Interviewer: What surface does this nanobody cover?

Designer: A patch of helices and loops on Cmr5, a CRISPR type III-B/RAMP module-associated protein from Thermofilum. It mixes hydrophobic side chains with serines and charged residues.

Interviewer: The target sequence is: MDLTGNIHRLLLEASRSLKSGVIDPQEFHKLGMVLLSTALLTEDNYFFVLSNTMYTLADALSSFLKVSSMPLSMEYRGKTEALIEEVKSELSHALQEIGEAISSGDKCRALLASSSMLRVSYRVNMLAETLKNVVVVGNQE

The starting nanobody is: EVQLVESGGGVVQPGGSLRLSCVASRIPFKYVAMAWYRQTPGNQRDWLATIDSDGNPEYADSVKGRFTVSRDNAKNTVYLQMNSLRPEDTALYYCRDNAFGYWGQGTLVTVSS

How should I read the comparisons?

Designer: Every structure and every effect on binding comes from a computational prediction of the interface, not a measurement. Numbering runs sequentially along each chain, without an antibody scheme. Each trial makes swaps in the best design so far and is compared with it.

Interviewer: Gain, loss or no change from I27->Y in CDR1?

Designer: A predicted loss. I27 only grazes target V22. Tyrosine may be too bulky here, but the variant has no reliable modelled placement to confirm that.

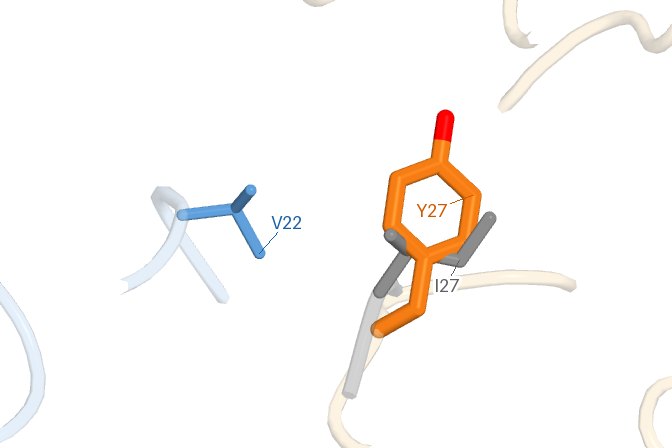
I27->Y beside target V22, with the old side chain gray, the new one orange and target residues blue. In every panel, a dashed line is a polar contact in that particular model; only those that persist from model to model count as bonds in the text.

Interviewer: Does P28->I/N98->Y cost us any binding?

Designer: Yes, a great deal, by prediction. P28 in CDR1 rests against target V22, D24 and P25. N98 in CDR3 lies against target S69 and hydrogen-bonds to its backbone. The new contacts are uncertain, and either swap could be responsible.

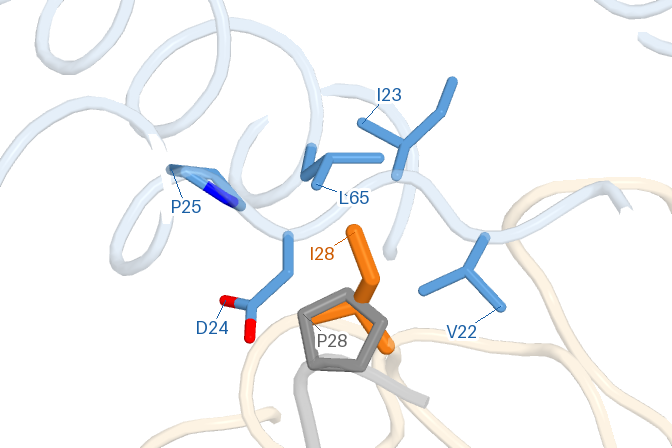
P28->I near target V22, D24 and P25.

Interviewer: Would E58->Q/N98->Y hurt the binder's grip?

Designer: Yes, it is expected to weaken. E58 in CDR2 only brushes target P71 and V137, and glutamine removes its charge. Tyrosine may disrupt N98's hydrogen bond, but there is no dependable structure, and the two effects can't be separated.

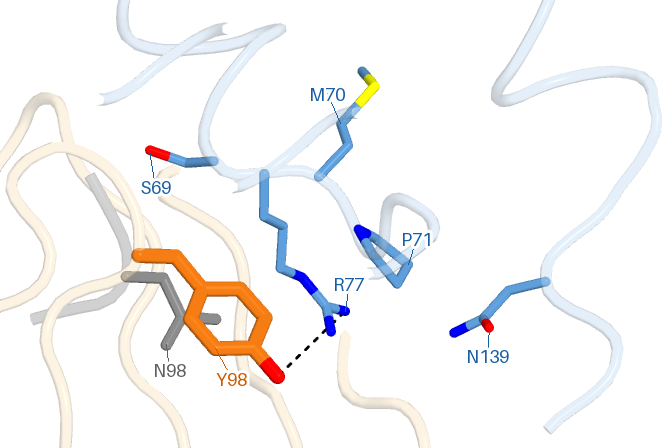
N98->Y near target S69, M70, P71 and R77.

Interviewer: Gain, loss or no change from V32->H?

Designer: A large predicted loss. V32 in CDR1 just reaches target L65 and S69. Histidine's position is unresolved, though a polar ring plausibly makes a poor neighbour for that leucine.

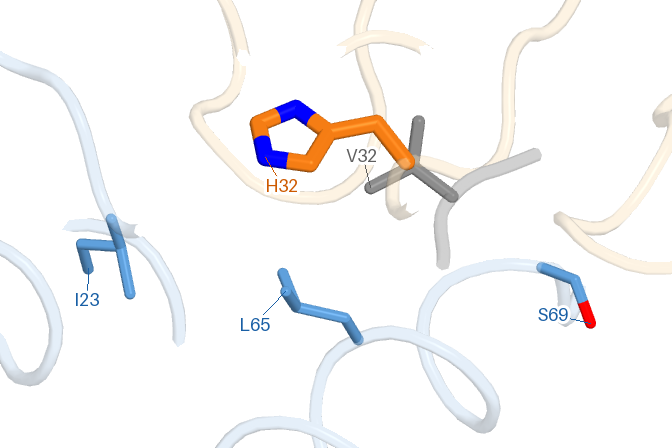
V32->H with target I23, L65 and S69.

Interviewer: Does I27->M/Y102->W cost anything?

Designer: Yes, predicted binding drops. Both positions face target V22, with I27 touching lightly and Y102 in CDR3 packed against it. Neither replacement can be placed with confidence, so the cause stays open.

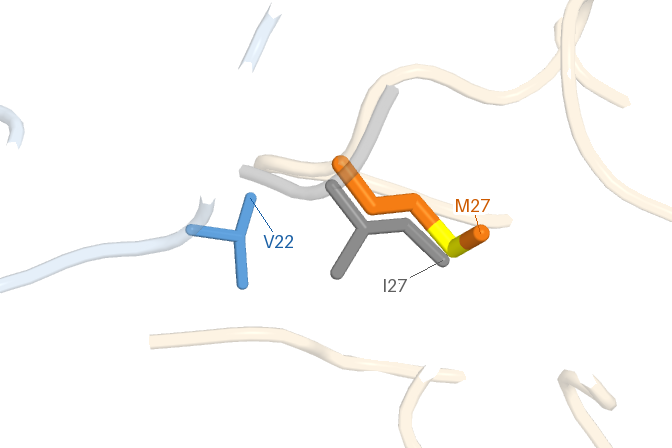
I27->M beside target V22.

Interviewer: Would Y31->F/A99->Y loosen the grip?

Designer: Yes, sharply, in the prediction. Y31 in CDR1 covers target P25, S62 and L65 and shares a backbone hydrogen bond with target K66. A99 in CDR3 skims target L65, S69 and I84. One swap removes a hydroxyl and the other adds a large ring. Crowding at 99 is possible, but the new arrangement is uncertain.

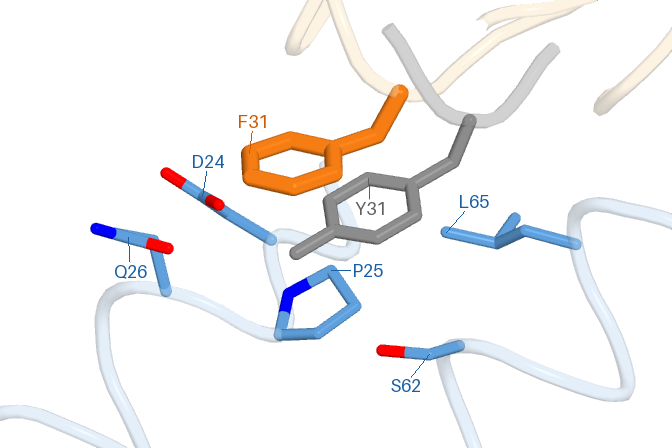
Y31->F near target P25, S62 and L65.

Interviewer: Gain, loss or no change from V32->I?

Designer: A predicted gain. Where valine hardly reaches target L65, isoleucine packs against it. One extra carbon probably closes a small hydrophobic gap while keeping the branched shape. I32 carries forward.

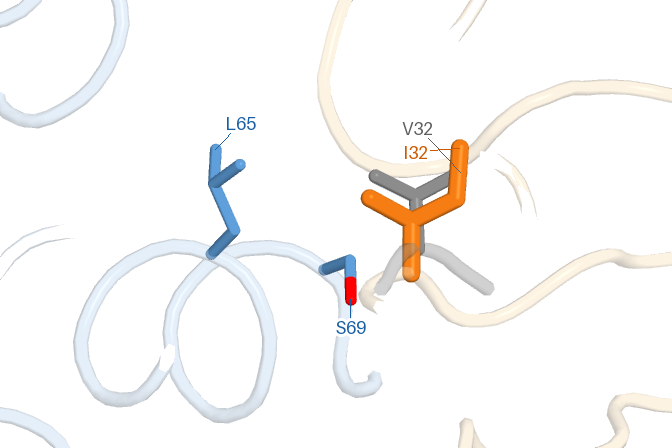
V32->I with target L65 and S69.

Interviewer: Is there a cost to I32->V/N98->Y?

Designer: Yes, a large one in computed binding. This gives up the isoleucine that meets target L65 and the asparagine bonded to target S69. Both may matter, though the resulting contacts are unclear.

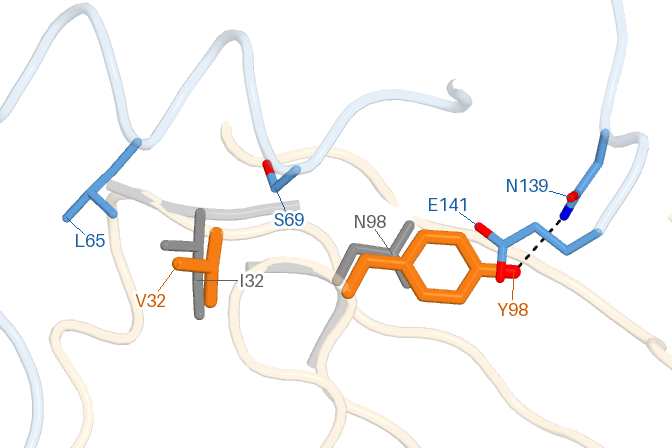
I32->V/N98->Y near target L65 and S69.

Interviewer: Would E58->L hurt the grip?

Designer: No, it is predicted to improve it. Glutamate makes only glancing contact with target P71, whereas leucine settles against it. Proline's hydrocarbon ring likely suits a nonpolar partner better than a charged one. L58 joins I32 in the best design so far.

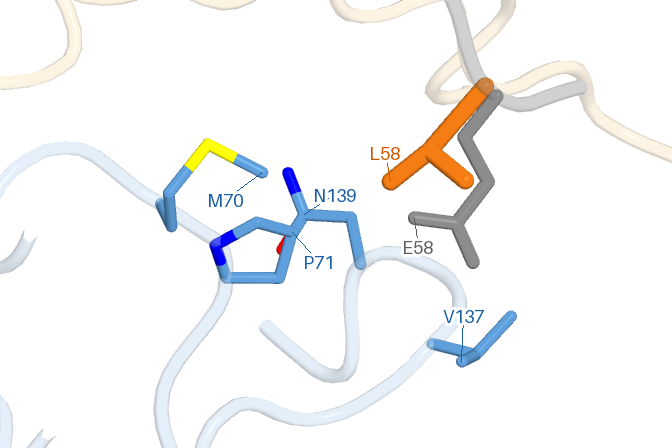
E58->L near target M70, P71 and V137.

Interviewer: Gain, loss or no change from L58->N/N98->L?

Designer: A large computed loss. N58 gives up the packing against target P71 and only brushes target N139. L98 still meets target S69 and gains a backbone hydrogen bond to target R77, but its side chain cannot bond to the S69 backbone. Binder D52 also loses contact with target M70. Neither swap can take the blame alone.

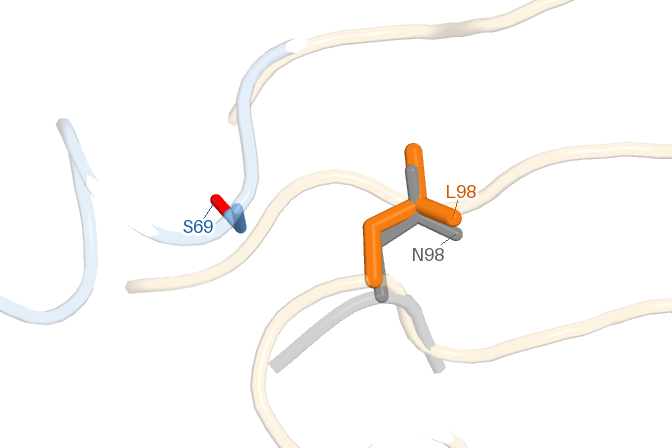
N98->L beside target S69.

Interviewer: Does L58->N/A99->L cost us binding?

Designer: Yes, the prediction is weaker. N58 again leaves target P71, just skimming target V137 and G138. L99 fits against target L65, S68, S69 and I84, while binder P28 picks up target L65 and binder I32 picks up target S69. However, F100 in CDR3 loses target I23 and L65. The added packing may come at a neighbour's expense, though the swap at 58 could also explain the loss.

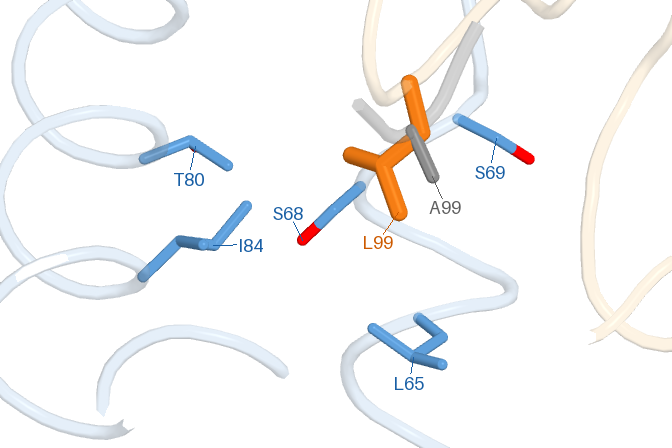
A99->L among target L65, S68, S69 and I84.

Interviewer: Would P28->Q weaken the hold?

Designer: Yes, the modelled hold is much weaker. Proline sits against target D24, P25 and V22, and glutamine's position is uncertain. Proline also restricts the backbone, so a flexible polar replacement may unsettle CDR1.

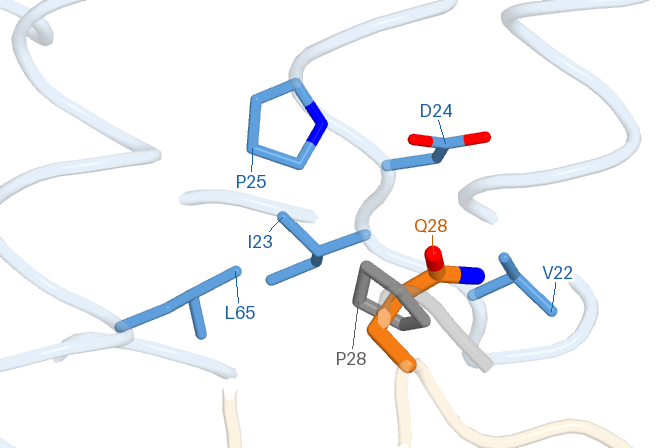
P28->Q near target V22, D24 and P25.

Interviewer: Gain, loss or no change from Y31->V?

Designer: Essentially no predicted change. Valine drops the contacts with target P25 and S62 but keeps target L65 and the backbone bond to target K66. That suggests the ring is dispensable. The best design so far keeps Y31.

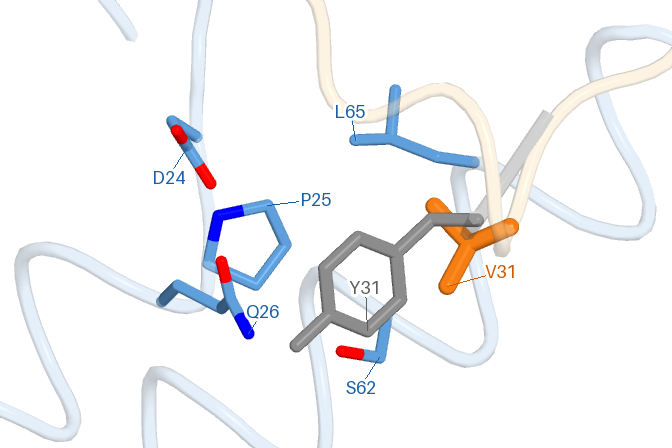
Y31->V near target P25, S62 and L65.

Interviewer: Does Y31->V/T50->F cost anything?

Designer: No, it gains predicted binding. T50 in CDR2 has no consistent target contact, while phenylalanine lies against target M70 and P71, both good partners for an aromatic ring. V31 keeps target L65, although its backbone bond to target K66 no longer appears. Since Y31->V alone changes little, F50 probably supplies the gain. Both swaps carry forward.

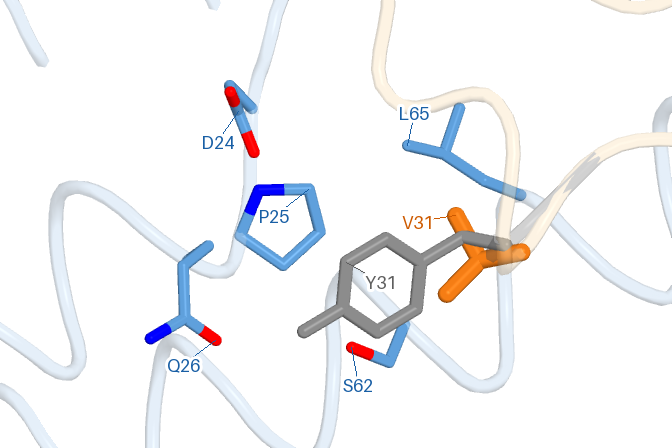
Y31->V with target D24, P25, Q26, S62 and L65.

Interviewer: Would N98->G/A99->L hurt the grip?

Designer: Yes, a steep loss is predicted. Glycine removes the side chain that bonds to target S69 and makes the loop more flexible. Leucine adds bulk where alanine lightly meets target L65, S69 and I84. Without a trustworthy structure, either could be at fault.

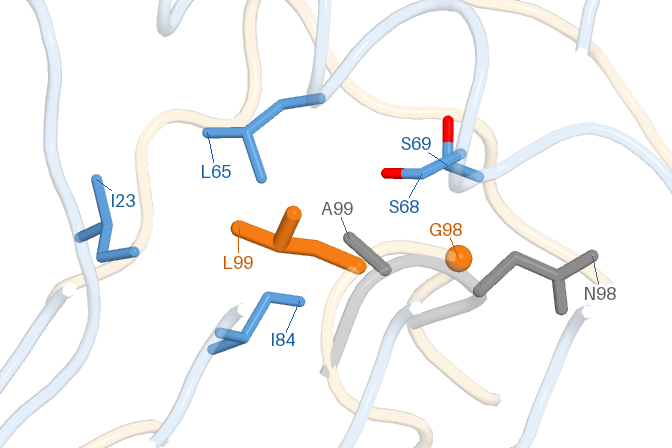
N98->G/A99->L laid onto the earlier design's pose, near target L65, S69 and I84.

Interviewer: Gain, loss or no change from P28->V?

Designer: A large predicted loss. Valine touches target D24 and P25 just as proline does, so the local contacts don't explain it. Elsewhere, binder Y102 loses target V22. Proline may set a loop shape that helps the surrounding interface fit.

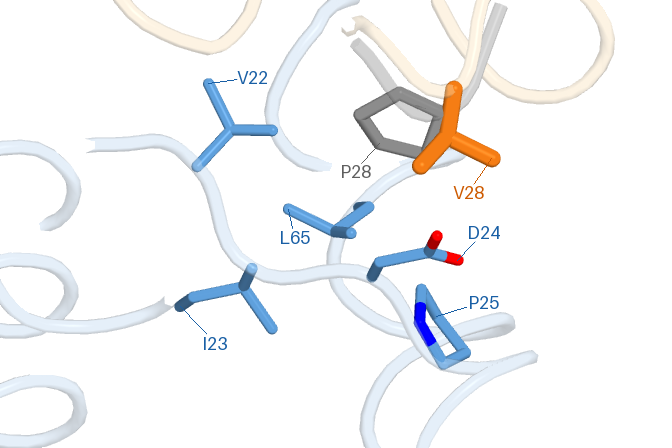
P28->V near target V22, D24 and P25.

Interviewer: Which design ranks highest overall?

Designer: The one carrying Y31->V/V32->I/T50->F/E58->L. Its predicted binding is far better than the starting design's, and its interface is confidently modelled.

Its sequence is: EVQLVESGGGVVQPGGSLRLSCVASRIPFKVIAMAWYRQTPGNQRDWLAFIDSDGNPLYADSVKGRFTVSRDNAKNTVYLQMNSLRPEDTALYYCRDNAFGYWGQGTLVTVSS

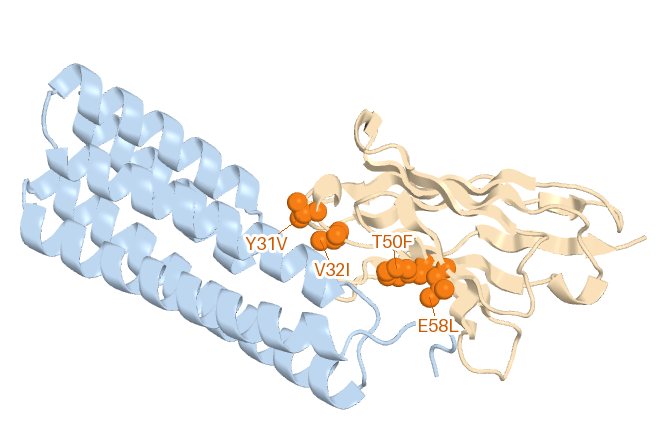
The whole final complex, with the target pale blue, the binder pale orange and the side chains that differ from the start as orange spheres.

Interviewer: What does this target want from a binder?

Designer: The predictions favor hydrophobic cover in two places. Around target L65, binder I32 does better than valine or histidine, valine suffices at 31, and F100 spans target V22, I23, L65 and I84. Near target M70 and P71, they favor an aromatic ring at binder position 50 and leucine at 58, although with F50 present, L58 rests against target G138 instead.

Polar contacts accompany that packing. Binder N98 and the backbone of binder A33 hydrogen-bond to target S69, and binder D54 forms a salt bridge with target K66.

The predictions also favor keeping the binder's rigid P28 and its I27. They lean toward asparagine at 98 and a small residue at 99, with less certainty, because every loss there involves another swap. What they suggest avoiding is a polar ring at 32, replacing that proline, and adding bulk that costs a neighbour its contacts.